User: The target is the DUF995 domain-containing protein from Sulfitobacter.

Target sequence: MKPLIAALLLGAGIASAEPLDTAQAFRDYVGGKTIYFDRGDGRGVTAAESYMEDRRVRWSERDGTCIEGEWFARDGLICFTYENNPDPQCWAVERTSTGIVAVLRNGGFPTRIVESDPGKDAFQCLGPKVGV

Starting minibinder: MPPISEQDKIIFSFIKKVGREWVAENREFAKEAGANPGDEALVGALLQAFKKFLERAVAKDEEIRENHAEPLFEFFENQLPSVAEYLFKLAAQ

In silico complex, binder last:
Amino acid sequence: MKPLIAALLLGAGIASAEPLDTAQAFRDYVGGKTIYFDRGDGRGVTAAESYMEDRRVRWSERDGTCIEGEWFARDGLICFTYENNPDPQCWAVERTSTGIVAVLRNGGFPTRIVESDPGKDAFQCLGPKVGV
Amino acid sequence: MPPISEQDKIIFSFIKKVGREWVAENREFAKEAGANPGDEALVGALLQAFKKFLERAVAKDEEIRENHAEPLFEFFENQLPSVAEYLFKLAAQ
């Protein structure tokens, strides 16, 4: 009795949030946006991802890191590949009243990230393609 | 979403190994916290106890201590809910 109840409580959080578990659902939320992320530890917004056409993404960090990638939906997860890491990283994505929460499901530790408003500290890499 | 680096893989593997070792000796504590995940004091105590064990494990492993300790503890502090969830999962097995 108790082991099943405890396991269900830990695994049953889906009802309190709306999953973004198809390509359509995810695209409807992220398309054309830059989404900023906070790990919920008081360190603030440290990273951003810009969602562009054809499921392309650009990952930015405050230190100048700029990495391009792509996303696709698979088995209720949203998966990402990046130019410097071709193995797909698949996330369970849920929508909340303040944005999205994503938990890594197939890339190692179940890392959790949370969308957060960067306020006046917005940033994103613009890419080195400006001027040649 | 954050790209997973080689250092991330090393860090994840180490924390998971230490987590298995710690929960093997602290299963009832982790079970109690997992049954009450909204109890911030209880979950905080669990995480603090695990952090102390993790610190000792890092100190004993020369490669982790010298090459990965700073980003390992940065990950830990940035991902407290995820660490707790992992420990709850281990205890439920």

All structures and binding changes here are computational predictions, not measurements.

What does the binder swap P2G do?

Advisor: Computed binding goes up, and this mutant becomes the parent sequence. In the binder's N-terminal loop, P2 rests against target W59, W91 and I113. Glycine trades that packing for a backbone hydrogen bond to target Y82, while binder P3 reaches target I67. Its flexibility may let the loop settle more comfortably.

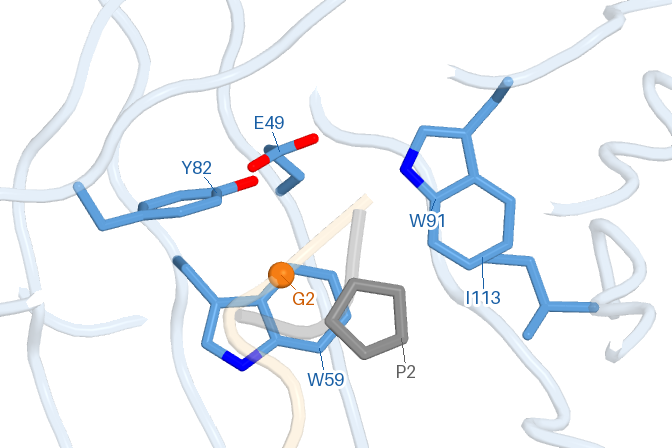
P2G, with the old side chain gray, the new orange, and target residues including W59, Y82 and W91 blue. These views use one predicted model apiece and draw its polar contacts as dashes; only those that persist from model to model count as bonds in the text.

User: What about E85W?

Advisor: Predicted affinity is far lower, so the parent sequence stays. Binder E85, on helix 3, forms a salt bridge with target R105 and touches target P110. The mutant has no reliable predicted placement, but a bulky, neutral tryptophan cannot keep that charge pair, a plausible cause.

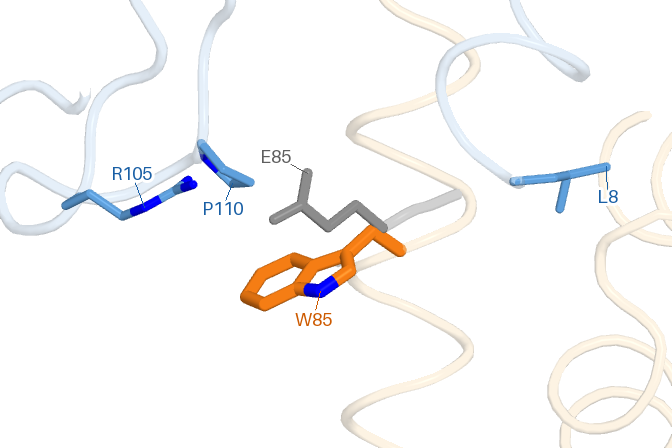
E85W beside target R105 and P110.

User: And F75Y with Q79I?

Advisor: Computed binding goes down sharply, and neither swap is kept. On helix 3, F75 lies against target F109 and T111, while Q79 hydrogen-bonds to the target backbone at R39, G40 and R112. Isoleucine's side chain cannot make those bonds, and tyrosine adds a hydroxyl to a largely nonpolar contact. Either could matter, and the mutant's pose is uncertain.

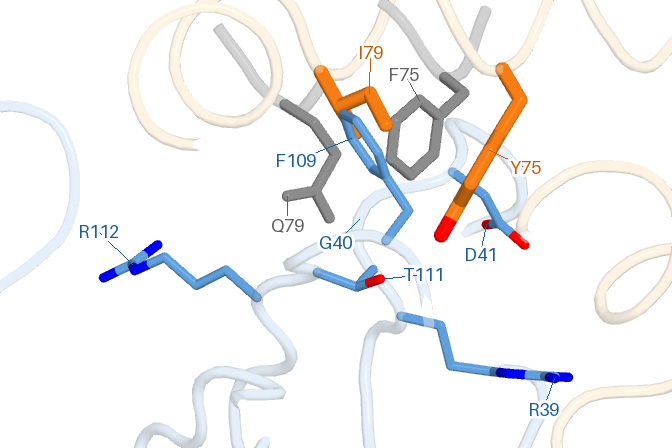
F75Y and Q79I near target R39, G40, F109 and R112.

User: How does Q79S with Y86Q fare?

Advisor: It has much lower predicted affinity and is set aside. Serine is probably too short for the bonds binder Q79 makes, and Y86Q removes a helix 3 ring that leans on target F109 and P110. With no dependable pose, the new contacts are unknown.

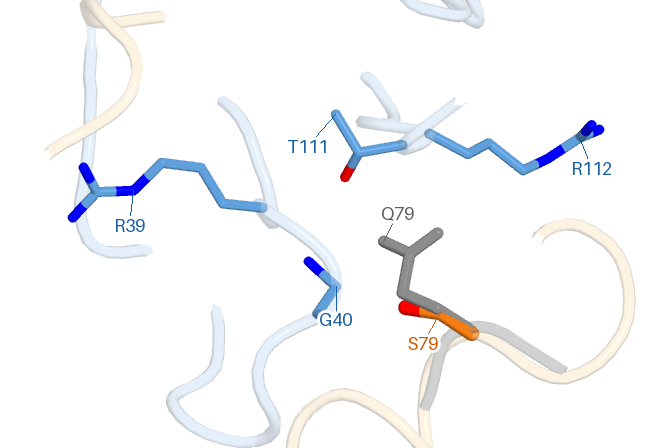
Q79S, laid onto the earlier design's pose, near target R39, G40 and R112.

User: What happens with E85K?

Advisor: Computed binding goes far down, so E85 stays. The mutant cannot be placed with confidence, but lysine would put a positive charge where glutamate pairs with target R105, likely turning attraction into repulsion.

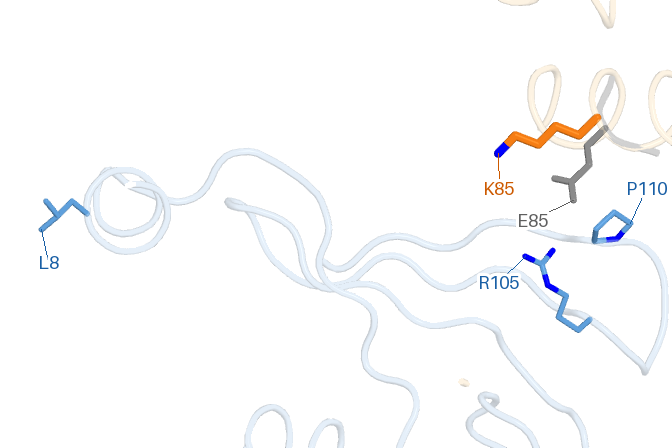
E85K beside target R105 and P110.

User: What do G2L and P3L do together?

Advisor: Predicted affinity is lower, and the parent sequence is unchanged. Binder L2 meets target R39, W59, W91 and I113 but gives up the bond to target Y82. Binder L3 bonds to target R39 and leaves target I67, while binder I4 loses its bond to target Q89. The added bulk seems to disturb the loop's fit.

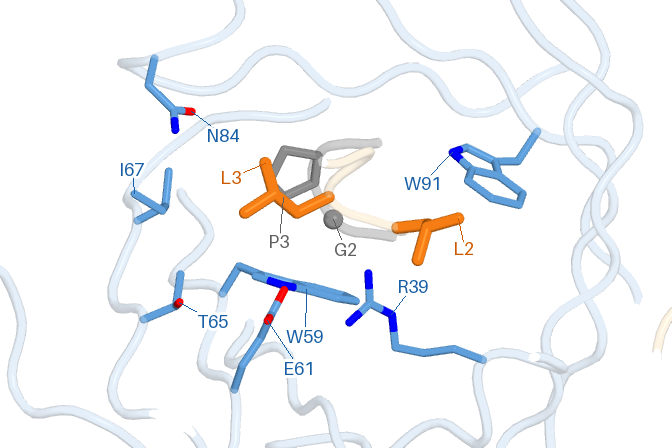
G2L and P3L among target R39, W59, I67 and W91.

User: How about M1I with E74R?

Advisor: Computed binding goes up, and both swaps carry forward. Binder I1 fills the same hydrophobic pocket as methionine, including target F37, F80, W91 and I113, and adds a backbone hydrogen bond to W91. On helix 3, E74 only grazes target D41, whereas R74 bonds to its backbone and touches target G42, despite the like charge of target R43 nearby. Binder D8 also gains a salt bridge with target R39. Neither swap can take sole credit.

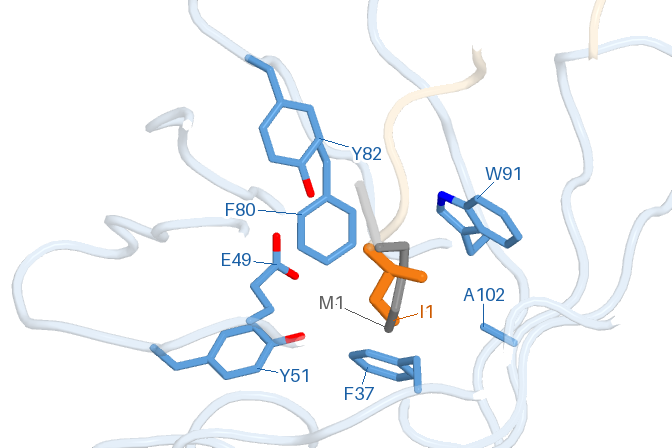
M1I among target F37, E49, F80, Y82 and W91.

User: And V83I with E85Q?

Advisor: This mutant's predicted affinity is lower, so it is dropped. On helix 3, I83 sits more fully against target F109 than valine does, but Q85 holds neither target R105 nor P110. Glutamine is close to glutamate in size, which points to the missing charge, though the swaps are not separated.

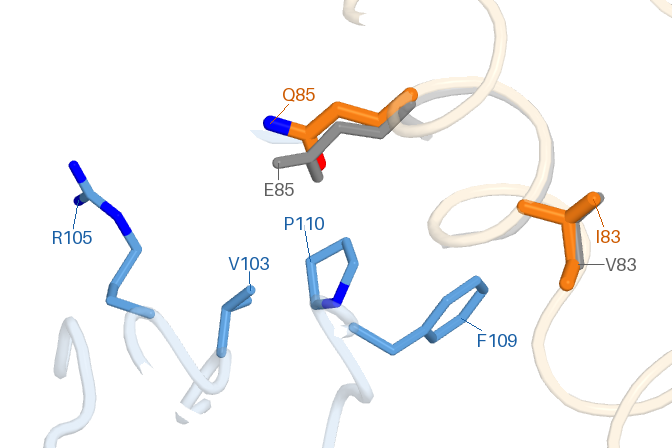
V83I and E85Q near target R105, F109 and P110.

User: What comes of I1M with E85P?

Advisor: Computed binding goes down steeply, and the parent sequence stands. Binder M1 still fills the pocket but lacks the bond to target W91. P85 loses the salt bridge to target R105, and proline may also distort helix 3.

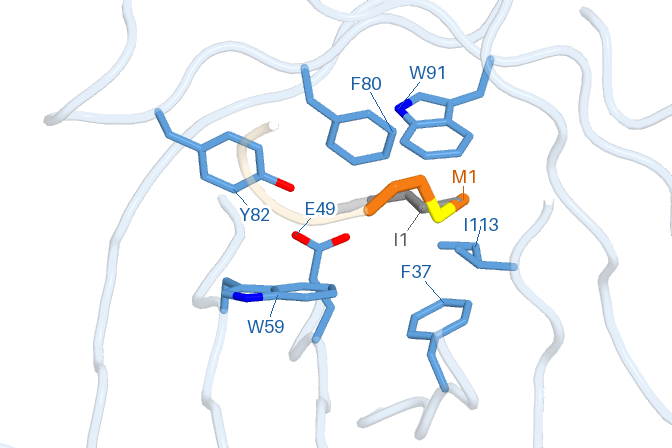
I1M among target F37, F80, W91 and I113.

User: What about I4P with N78A?

Advisor: Predicted affinity is lower, and the pair is not kept. In the binder's loop, I4 makes a backbone hydrogen bond to target Q89 and contacts target W91 and L104; proline merely brushes Q89. On helix 3, N78 spans target G40, D41 and G42, while alanine reaches only D41. Either loss might contribute.

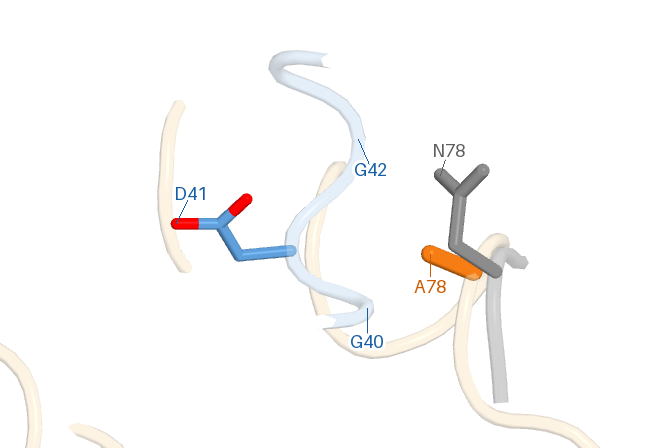
N78A beside target G40, D41 and G42.

User: And R74E with Y86F?

Advisor: Computed binding goes down, leaving the parent sequence as it is. Binder E74 loses the backbone bond to target D41 and brings a negative charge toward that acidic residue. Binder F86 keeps target F109 but no longer touches target P110. Both contacts thin out, so the cost may be shared.

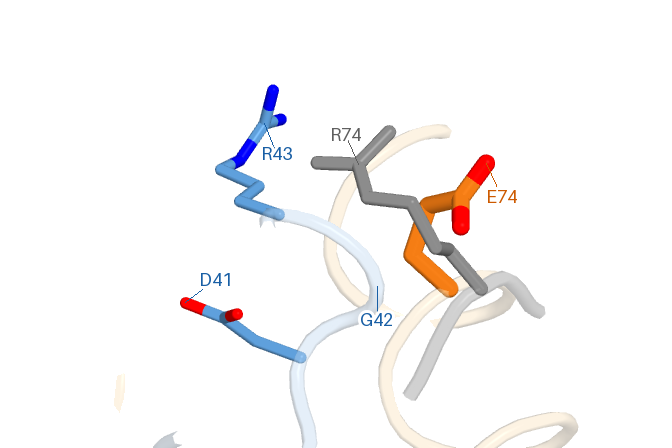
R74E beside target D41, G42 and R43.

User: How do G2I and P3H fare?

Advisor: Predicted affinity is far lower, and both are discarded. Binder I2 adds packing against target R39, W59, W91 and I113. H3 hydrogen-bonds to target N84 but loses proline's contacts with target Y82 and R39, and binder I1 loses its bond to target W91. As with the leucines, larger residues here appear to suit the loop poorly.

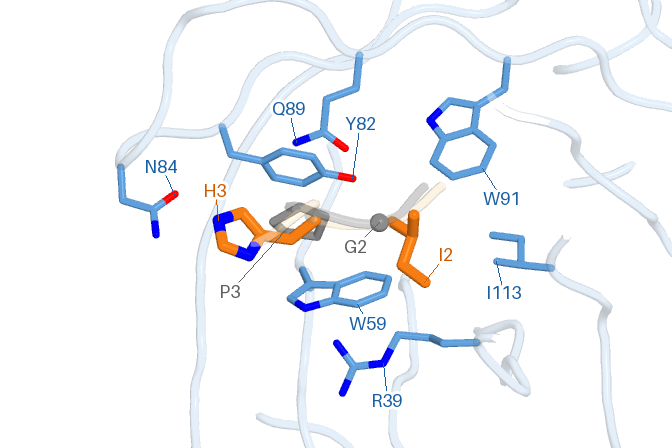
G2I and P3H among target W59, Y82, N84 and W91.

User: What does K16M with N78G do?

Advisor: Computed binding goes up, making this the parent sequence. On helix 1, M16 touches target G108 and F109 as lysine does, but without a charge, which may suit that nonpolar patch. G78 gives up most of asparagine's contacts, while binder S82 and V83 gain packing against target F109. Helix 3 may be sitting more snugly, though neither swap is tested alone.

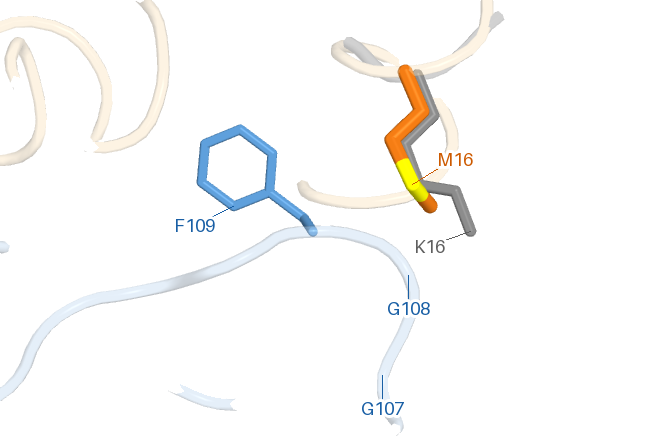
K16M beside target G107, G108 and F109.

User: And I4P with F12I?

Advisor: Predicted affinity is higher, and both swaps join the parent sequence. Binder P4 again only skims target Q89, while on helix 1, I12 keeps phenylalanine's contact with target F109 but loses target T111. The loop's contacts shift much as in the earlier I4P mutant, so they do not explain the gain. The different partner swap or the changed parent sequence could be responsible.

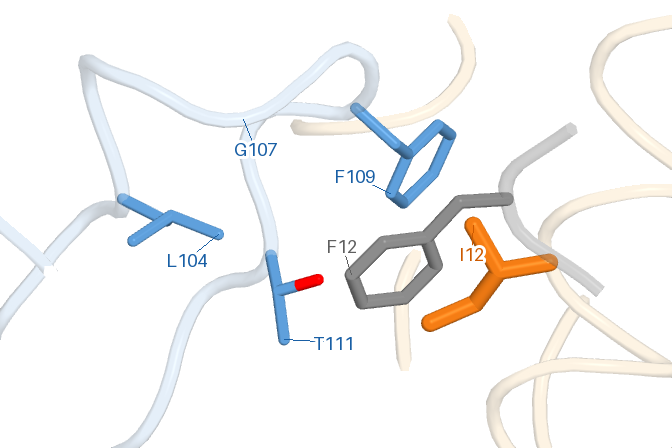
F12I near target L104, F109 and T111.

User: What happens with Q79D?

Advisor: Computed binding goes down a long way, so Q79 stays. Glutamine bonds to the target backbone at R39, G40 and R112, whereas aspartate keeps only R112. Shorter, charged and lacking an amide donor, it seems unable to bridge the two stretches of target.

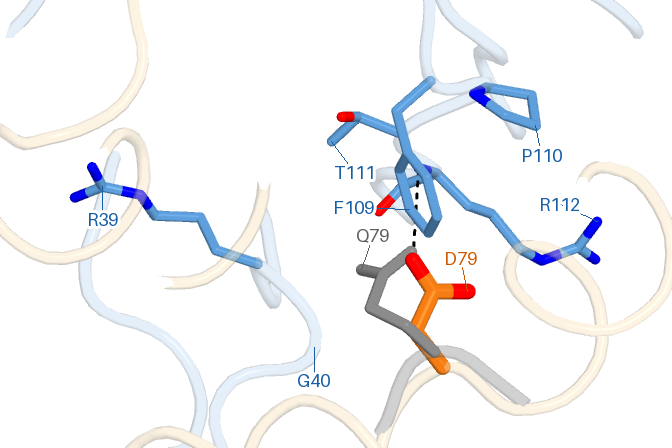
Q79D among target R39, G40, T111 and R112.

User: How about R74E with Q79V?

Advisor: Predicted affinity is much lower, and neither is kept. Binder V79 touches target G40 but loses all of glutamine's hydrogen bonds. E74 gives up arginine's contact with target G42, and a new salt bridge from binder D8 to target R43 apparently cannot compensate.

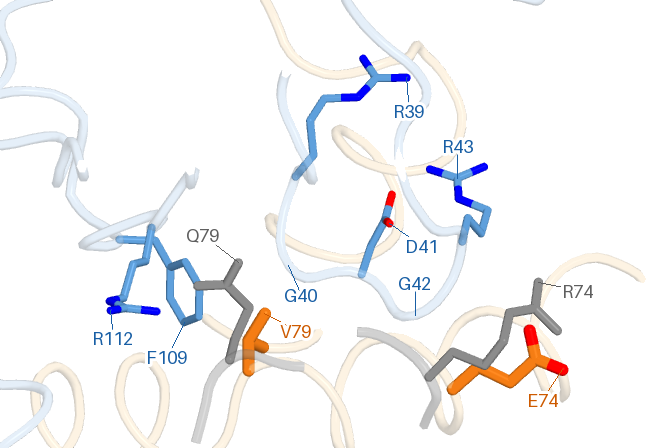
R74E and Q79V near target G40, D41, R43 and R112.

User: Which design comes out best, and what does this target want from a binder?

Advisor: The best carries M1I, P2G, I4P, F12I, K16M, E74R and N78G, with far higher predicted affinity than the start and a confidently modelled interface.

Its sequence: IGPPSEQDKIIISFIMKVGREWVAENREFAKEAGANPGDEALVGALLQAFKKFLERAVAKDEEIRENHAEPLFRFFEGQLPSVAEYLFKLAAQ

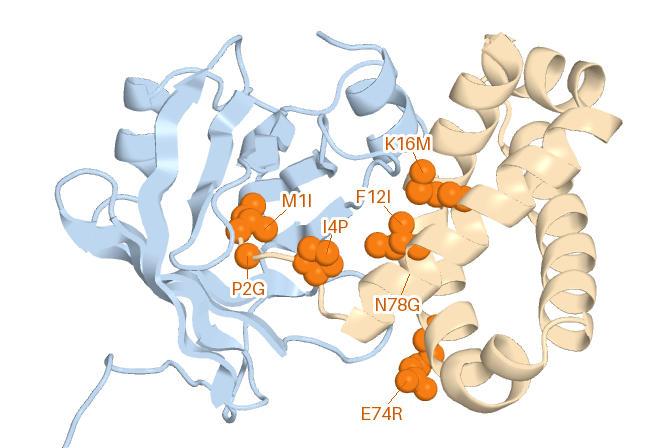
The whole final complex, with the target pale blue, the binder pale orange and side chains that differ from the start as orange spheres.

The predictions favor a hydrophobic residue at binder position 1, here isoleucine, tucked among target W59, F80, W91 and I113, with its backbone bonded to target E49 and Y82. Behind it, they favor G2 and P3 over bulkier pairs.

On helix 3, they favor glutamine at 79 to bridge the target backbone and glutamate at 85 to pair with target R105. Around target F109, the best design gathers the nonpolar and aromatic side chains of binder I12, M16, F75, V83 and Y86. Support for I1, P4, I12, M16, R74 and G78 comes only from paired swaps, and P4 appears in both a gain and a loss.

The changes to avoid are added bulk at binder positions 2 and 3, loss of the long amide at 79, and loss of the negative charge at 85. Every mutant with one of these has lower predicted affinity.